Side-chain choices for a minibinder against a Micromonospora carboxymuconolactone decarboxylase family protein

A tyrosine on one of the target's helices is the landmark of this site, and the starting binder meets it with helix and loop residues alike. The target is a carboxymuconolactone decarboxylase family protein from Micromonospora, possibly a single domain of it, and the binder is a three-helix miniprotein of 65 residues.

Target sequence: MALANAGAVAFGHTATLQVEPALAQLLRLRVAQINNCSYCLLVHHAAARTADIPPSKIETLTAWWETHLFTEEERAALAYAEALTRAADATVNNRFQEAHDRMTTHFTQDEILEIVGVVINMNVWTRLKLAEGAMPTTAPPV

Starting binder: SNYFESFEEFADEAYKRAKAIAKKYGEKYLDIAFAAAESYLMGVPEEEQDIDELVDFVIEAVEKQ

Predicted structure:
């Protein structure tokens, strides 16, 4: 419970965003995919289903650049979230400045800061859950 | 009534309960309720999670508004 309370206090600003809630949820799910956090995937797929995000967007998210299902605004944010998440990956040229420049054509500075907060917050949670060893089961112990 | 066959089933119920709480208190609370459910699911170890505790956590978050 203490970590849940600390998270609510520390990152509560991500609860009332100017940015579309559906976009924030897509970004959280994409971060979970990149970081390979199985626990996070189950949590955020449940959130997306309950928030009525179209199933086709959820199903194609791992290949968002190969479909017309995402708006230019969403594509800019997804590219930015990937660049932030993979910043330390020496095998990938993230082109961070290009991704950030693209963001400025779609979002205000306050909205960009909100998206940065959403992405950073989700990266913290994925690392905490991975370090915790959270591995979902199909059935609870009897 | 609190039996769940999987964590996926528990997580689905958690967000459904959060959505229902928001509908009772007012739709303006939907984002707050979802954020509270997320904080609980991410912050409480899976083996310690309880649906009634989660519901109380969401209600408290909404009532602080």

The structures and outcomes here all come from computer prediction, with no assay behind them. Substitutions are always in the binder, and each design is compared with the parent sequence, meaning the best one up to that point.

Design 1 is S6N/P45R. Both are loop positions: S6 rests against target T138, while P45 has no consistent partner. The pair is expected to make little difference. N6 keeps the T138 contact and R45 forms a salt bridge with target E132. A charge pair on a flexible loop may earn little, since water solvates both partners well. The parent sequence stays.

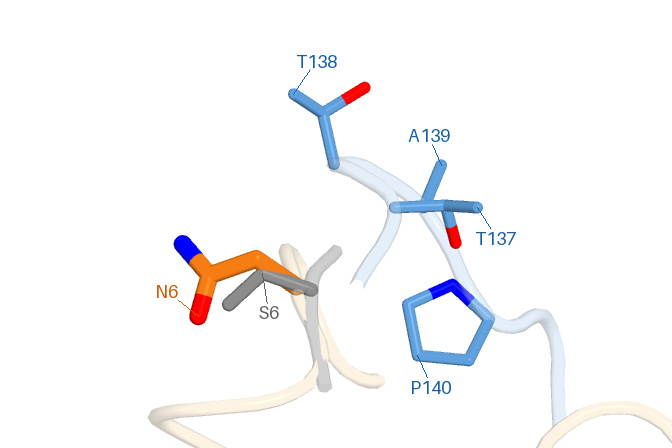
S6N beside target T137, T138, A139 and P140, with the old side chain gray, the new one orange and target residues blue. Each close-up shows one of several predicted models, with close polar atoms joined by dashes; only those that persist from model to model count as bonds in the text.

Design 2 is K19E, in helix 1. The lysine lies against target T50, hydrogen bonds to its backbone and forms a salt bridge with target D52. Reversing the charge is expected to hurt, and the change is dropped. E19 only grazes T50, and binder F34 loses touch with target A47 and A51. Glutamate cannot donate that hydrogen bond and brings a negative charge toward D52, which probably loosens this end of the interface.

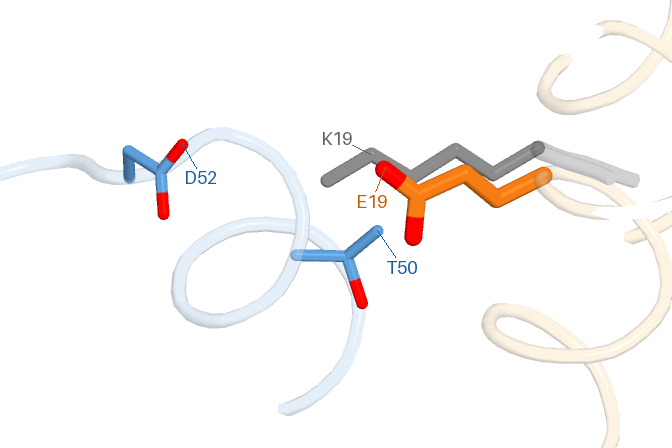
K19E with target T50 and D52.

Design 3 is K16H, also in helix 1, where the lysine just brushes target T50. By the model, binding is about as likely as before. H16 makes the same glancing contact, so the position seems too peripheral for this swap to matter. The parent sequence keeps K16.

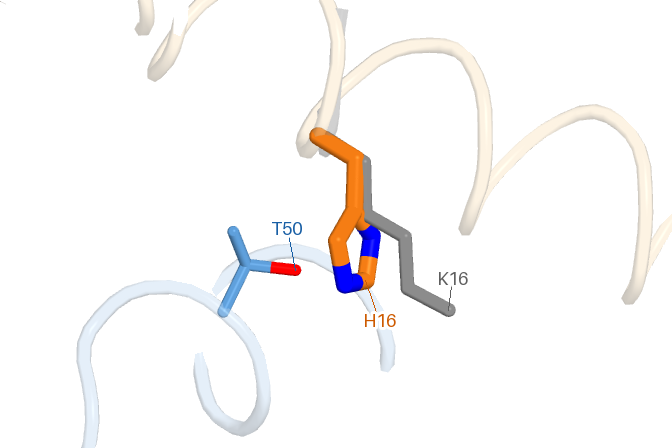
K16H next to target T50.

Design 4 is E5A/M42Y. Loop residue E5 makes a backbone-to-backbone hydrogen bond with target A139. M42, in helix 2, sits among target Y39, C40, V43 and W125, and its backbone bonds to target K129. This design is more likely to bind, by the model, and becomes the parent sequence. A5 keeps the backbone bond. Y42 retains the methionine's contacts, adds packing against target H44 and K129, and hydrogen bonds to H44. Binder E38 also picks up target W125, and binder E8 reaches target L42. A ring with a polar tip plausibly suits this partly aromatic, partly polar pocket, though the two substitutions are not tested separately.

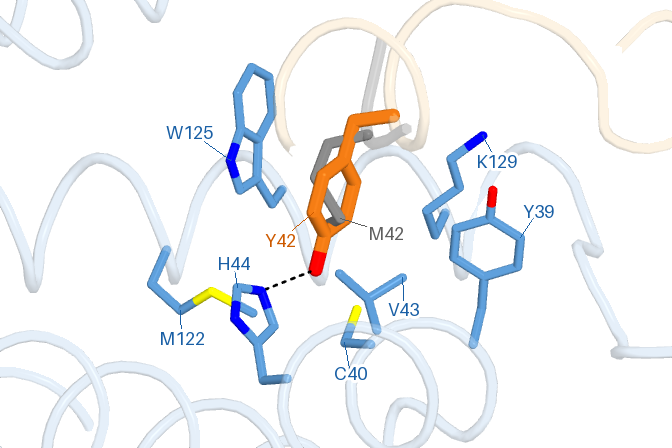
M42Y among target Y39, C40, V43, H44, M122, W125 and K129.

Design 5 is A35I. This helix 2 alanine lies near the target's H13 loop without steadily touching it. Isoleucine is expected to hurt badly, and the model no longer places the binder with confidence. The likely explanation is that a branched side chain needs more room than the gap offers, so a residue without contacts can still be constrained. A35 stays.

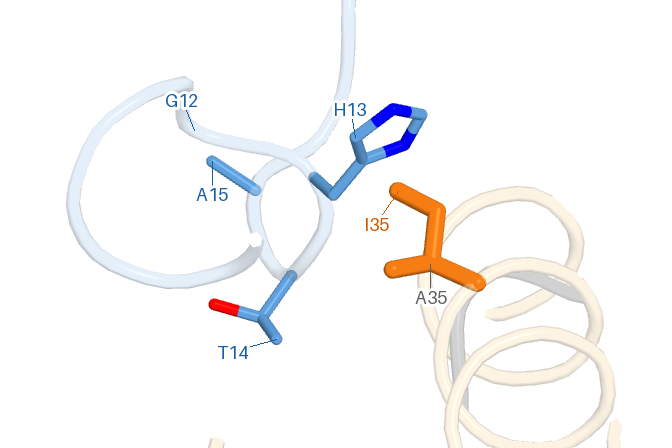
A35I overlaid on the parent's pose, near target G12, H13, T14 and A15.

Design 6 is Y15K/Y42R. Y15, in helix 1, covers target V43, A46, A47 and T50, while Y42 fills the pocket by target H44 and W125. The model makes this design far less likely to bind and finds no reliable pose. Two rings on largely nonpolar surfaces give way to flexible cations that would be costly to bury. Either could be responsible, and both are discarded.

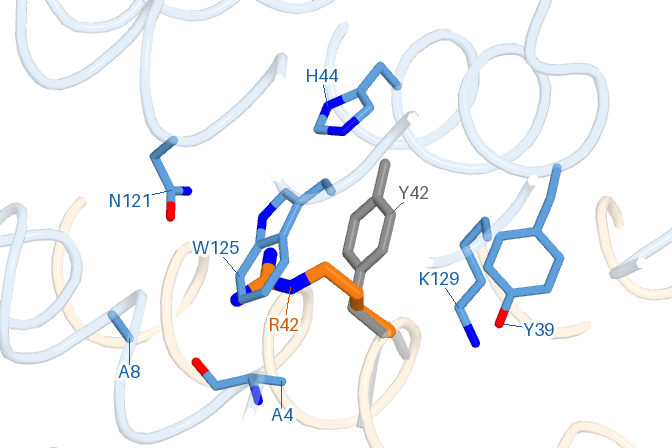
Y42R overlaid on the parent's pose, with target Y39, H44, W125 and K129 among its surroundings.

Design 7 is Y15F/E47Y. Y15 lies on the target's V43, A46, A47 and T50 patch, and loop residue E47 has no regular contact. Together the substitutions are expected to help, and both enter the parent sequence. F15 covers the same patch, while Y47 finds no steady partner. Binder E38 trades its hydrogen bond to target W125 for bonds to target H13 and Q25, and binder Y42 gives up target V43 and its backbone bond to K129. The patch evidently needs no hydroxyl, but the contacts do not establish which substitution brings the gain.

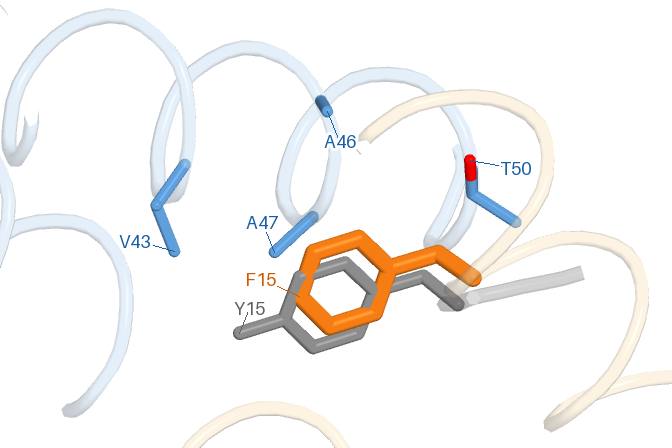
Y15F over target V43, A46, A47 and T50.

Design 8 is F15W/F34Y. F15 and helix 2 residue F34 share a target helix, with F34 lying on its A47, T50 and A51. Binding becomes much less likely, by the model, which cannot settle on a pose. Tryptophan may be too bulky here, or the added hydroxyl at 34 may be buried without a partner. The parent sequence keeps both phenylalanines.

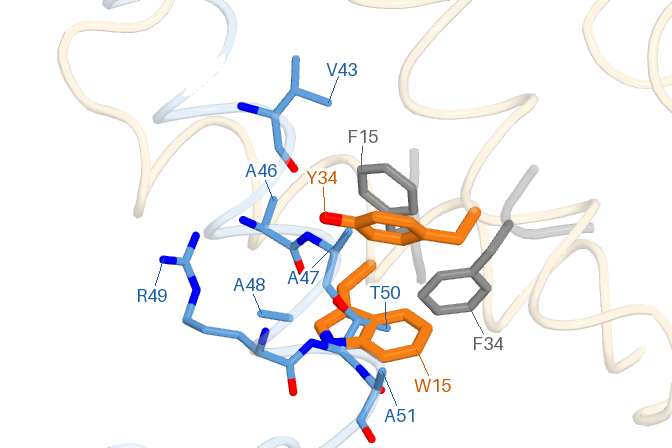
F15W/F34Y overlaid on the parent's pose, along target V43, A46, A47, T50 and A51.

Design 9 is P45S. In the current parent sequence, this loop proline lightly touches target K129 and E132. Serine is expected to hurt and is not kept. It only skims E132, and binder V44 loses target M1. A looser loop is conceivable, but arginine was tolerated here in design 1, so proline does not look essential and the cause remains unclear.

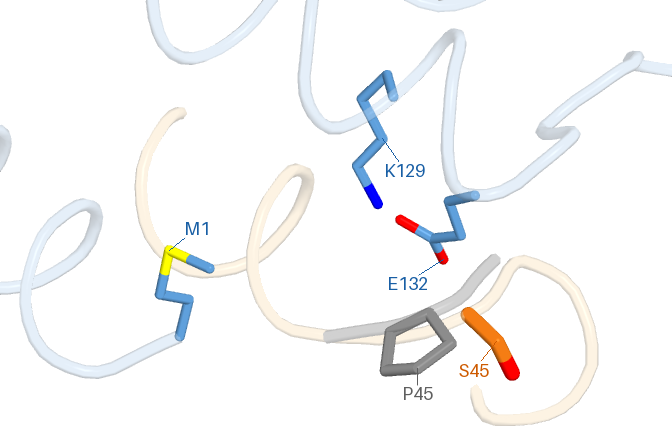
P45S near target M1, K129 and E132.

Design 10 is E8M/E48F. E8, in helix 1, leans on target L42 and pairs with target R49, whereas loop residue E48 has no stable contact. The result is less likely to bind, by the model, so it is set aside. M8 scarcely reaches either partner and F48 finds none. Binder Y42 regains target V43, but helix 2 loses contacts with target H13 and W125. The missing salt bridge is a reasonable suspect, although F48 may contribute.

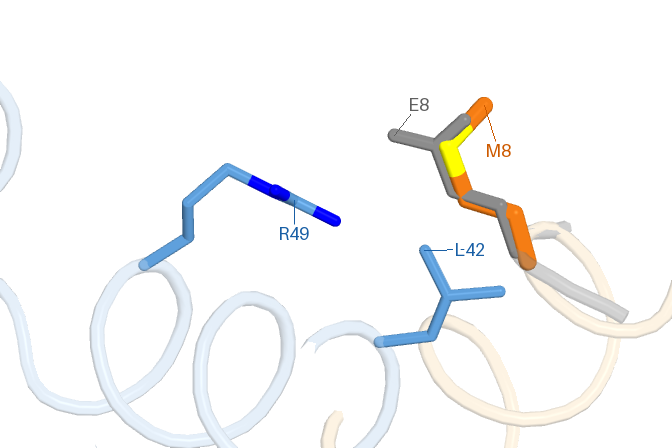
E8M with target L42 and R49.

Design 11 is F34H/E48S. F34 spans target A47, T50 and A51, and E48 again has no steady partner. These substitutions are expected to hurt considerably, and neither is retained. H34 hydrogen bonds to target Q25, but of its old packing only A47 remains. S48 makes no lasting contact, and binder D31 and A35 lose target P21 and H13. A smaller, polar ring probably covers this methyl-rich surface poorly, with the caveat that position 48 changes too.

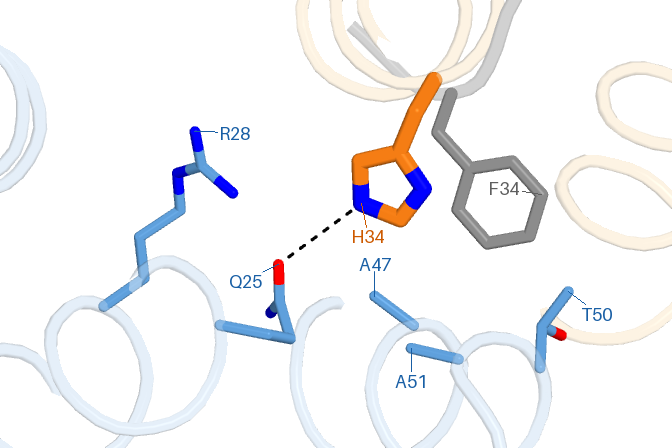
F34H among target Q25, R28, A47, T50 and A51.

Design 12 is A11Y/F15N, both in helix 1. A11 sits at the edge of contact with target L42 and A46, and F15 covers the neighboring nonpolar patch. By the model, the pair is far less likely to bind, with no trustworthy pose. Tyrosine may crowd the two helices, while asparagine would offer the patch little hydrophobic surface. The parent sequence is unchanged.

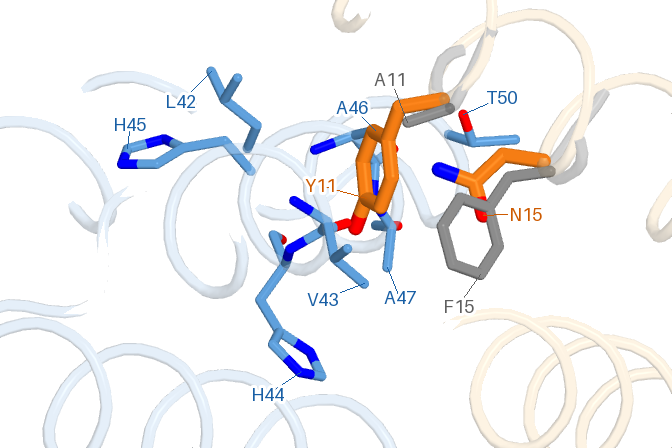
A11Y/F15N overlaid on the parent's pose, facing target L42, V43, A46, A47 and T50.

Design 13 is S39E/Y42F, both in helix 2. Binder S39 grazes target N5, H13, T14 and W125, and Y42 sits in its pocket, hydrogen bonded to target H44. This combination is expected to hurt a great deal and is dropped. F42 packs extensively but cannot make that bond, and E39 only brushes target N5 and A8. Binder A35 and E38 also lose contacts around target H13 and W125. The missing hydroxyl, a larger charged residue at 39, or both could explain it.

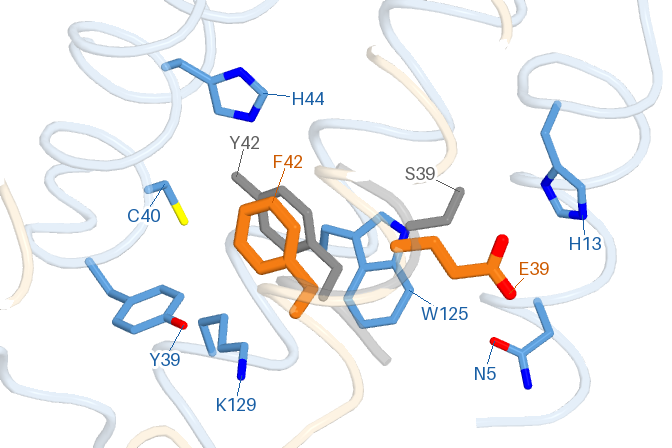
S39E/Y42F with target N5, H13, Y39, C40, H44, W125 and K129.

Design 14 is E46M, in the loop after helix 2, where the glutamate touches target Y39. Methionine is expected to help, and this design becomes the parent sequence. M46 keeps Y39, extends across target A134, M135 and P136, and makes a backbone hydrogen bond to target E132. Binder Y47 now bonds to the backbone of target M135. With only one substitution, the credit is clear. The likely reason is that a flexible, nonpolar chain can settle against this hydrophobic loop, where a carboxylate would rather stay in water.

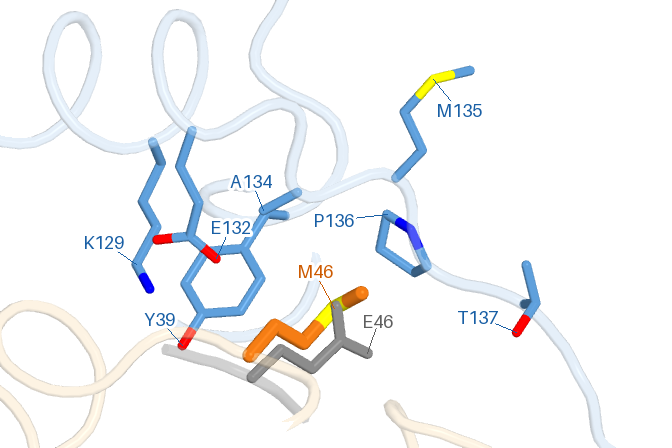
E46M between target Y39 and the stretch containing E132, A134, M135 and P136.

Design 15 is K19I/E38Q. K19 engages target T50 and D52. E38, in helix 2, hydrogen bonds to target H13 and Q25 and packs against H13, H44 and W125. The model rates binding as far less likely, and the pose shifts. I19 keeps only the packing on T50, while Q38 holds just Q25 and H44. Two polar anchors weaken at once, so their shares of the loss cannot be separated, though design 2 also points to the value of K19. Neither substitution is kept.

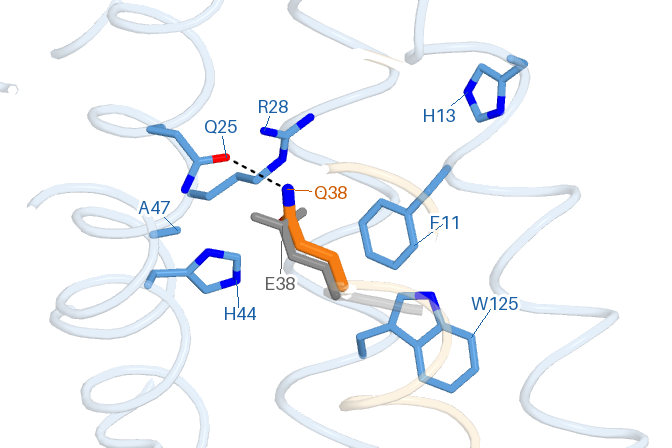
E38Q among target H13, Q25, R28, H44 and W125.

Design 16 is F7M/Q49R. F7, in helix 1, nestles against target Y39, L42, V43 and P136, and loop residue Q49 hydrogen bonds to that same Y39. A large drop in the likelihood of binding follows, by the model, and the pair is discarded. M7 reaches only Y39 and L42, and R49 of the binder has no steady partner. New contacts with target M1 and A4 do not compensate. Both substitutions loosen the grip around target Y39, a plausible shared cause.

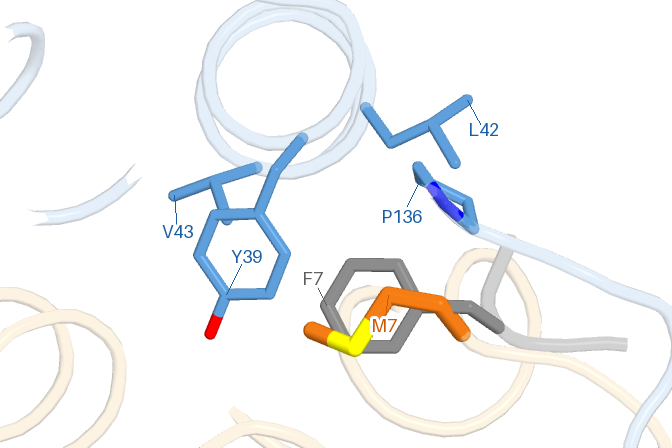
F7M with target Y39, L42, V43 and P136.

Design 17 is F15M/Y42F. F15 covers target V43, A46, A47 and T50, and Y42 packs in its pocket with a hydrogen bond to target H44. The pair is expected to hurt severely and is not adopted. M15 lets go of V43. F42 adds target V43 and M122 but lacks the H44 bond, and binder E38 loses its bond to target H13. As in design 13, this suggests that extra packing does not replace the hydroxyl, but Y42F is never tested alone.

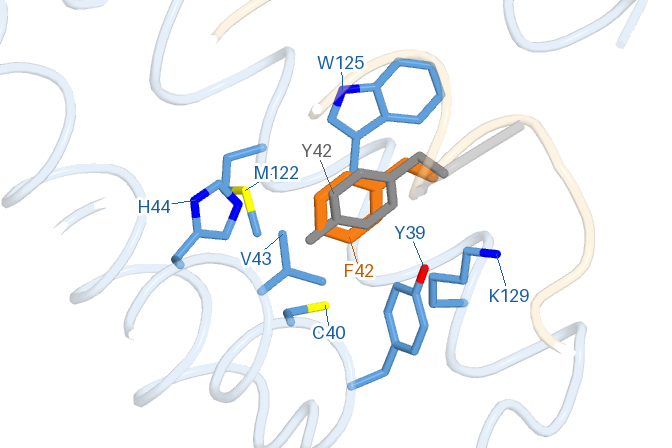
Y42F among target Y39, C40, V43, H44, M122, W125 and K129.

The best overall is design 14, which carries E5A/Y15F/M42Y/E46M/E47Y. By the model, it is far more likely to bind than the starting binder, and its interface is predicted with confidence.

Final binder: SNYFASFEEFADEAFKRAKAIAKKYGEKYLDIAFAAAESYLYGVPMYEQDIDELVDFVIEAVEKQ

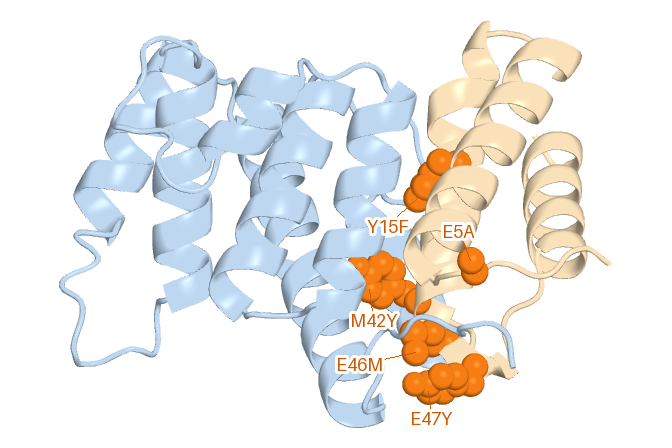
The final complex, with the target pale blue, the binder pale orange and the side chains that differ from the start as orange spheres.

The predictions favor a binder that lays aromatic rings along the target helix running from Y39 to A51. That means phenylalanine at binder positions 7, 15 and 34, and tyrosine at 42, where it can hydrogen bond to target H44. They also favor methionine at 46, bridging target Y39 and the A134 to P136 loop. Around this core, the favored polar residues are K19 for target T50 and D52, E8 and D12 for target R49, E38 for target H13 and Q25, and Q49 for target Y39.

The best-isolated evidence supports methionine at 46, lysine at 19 and a small residue at 35, while most other preferences rest on paired substitutions or contacts alone. Binder positions 6 and 16 look tolerant of the swaps tried. The predictions argue against added bulk at 11 or 35, an acid at 19, serine at 45, and polar or oversized replacements for the core rings.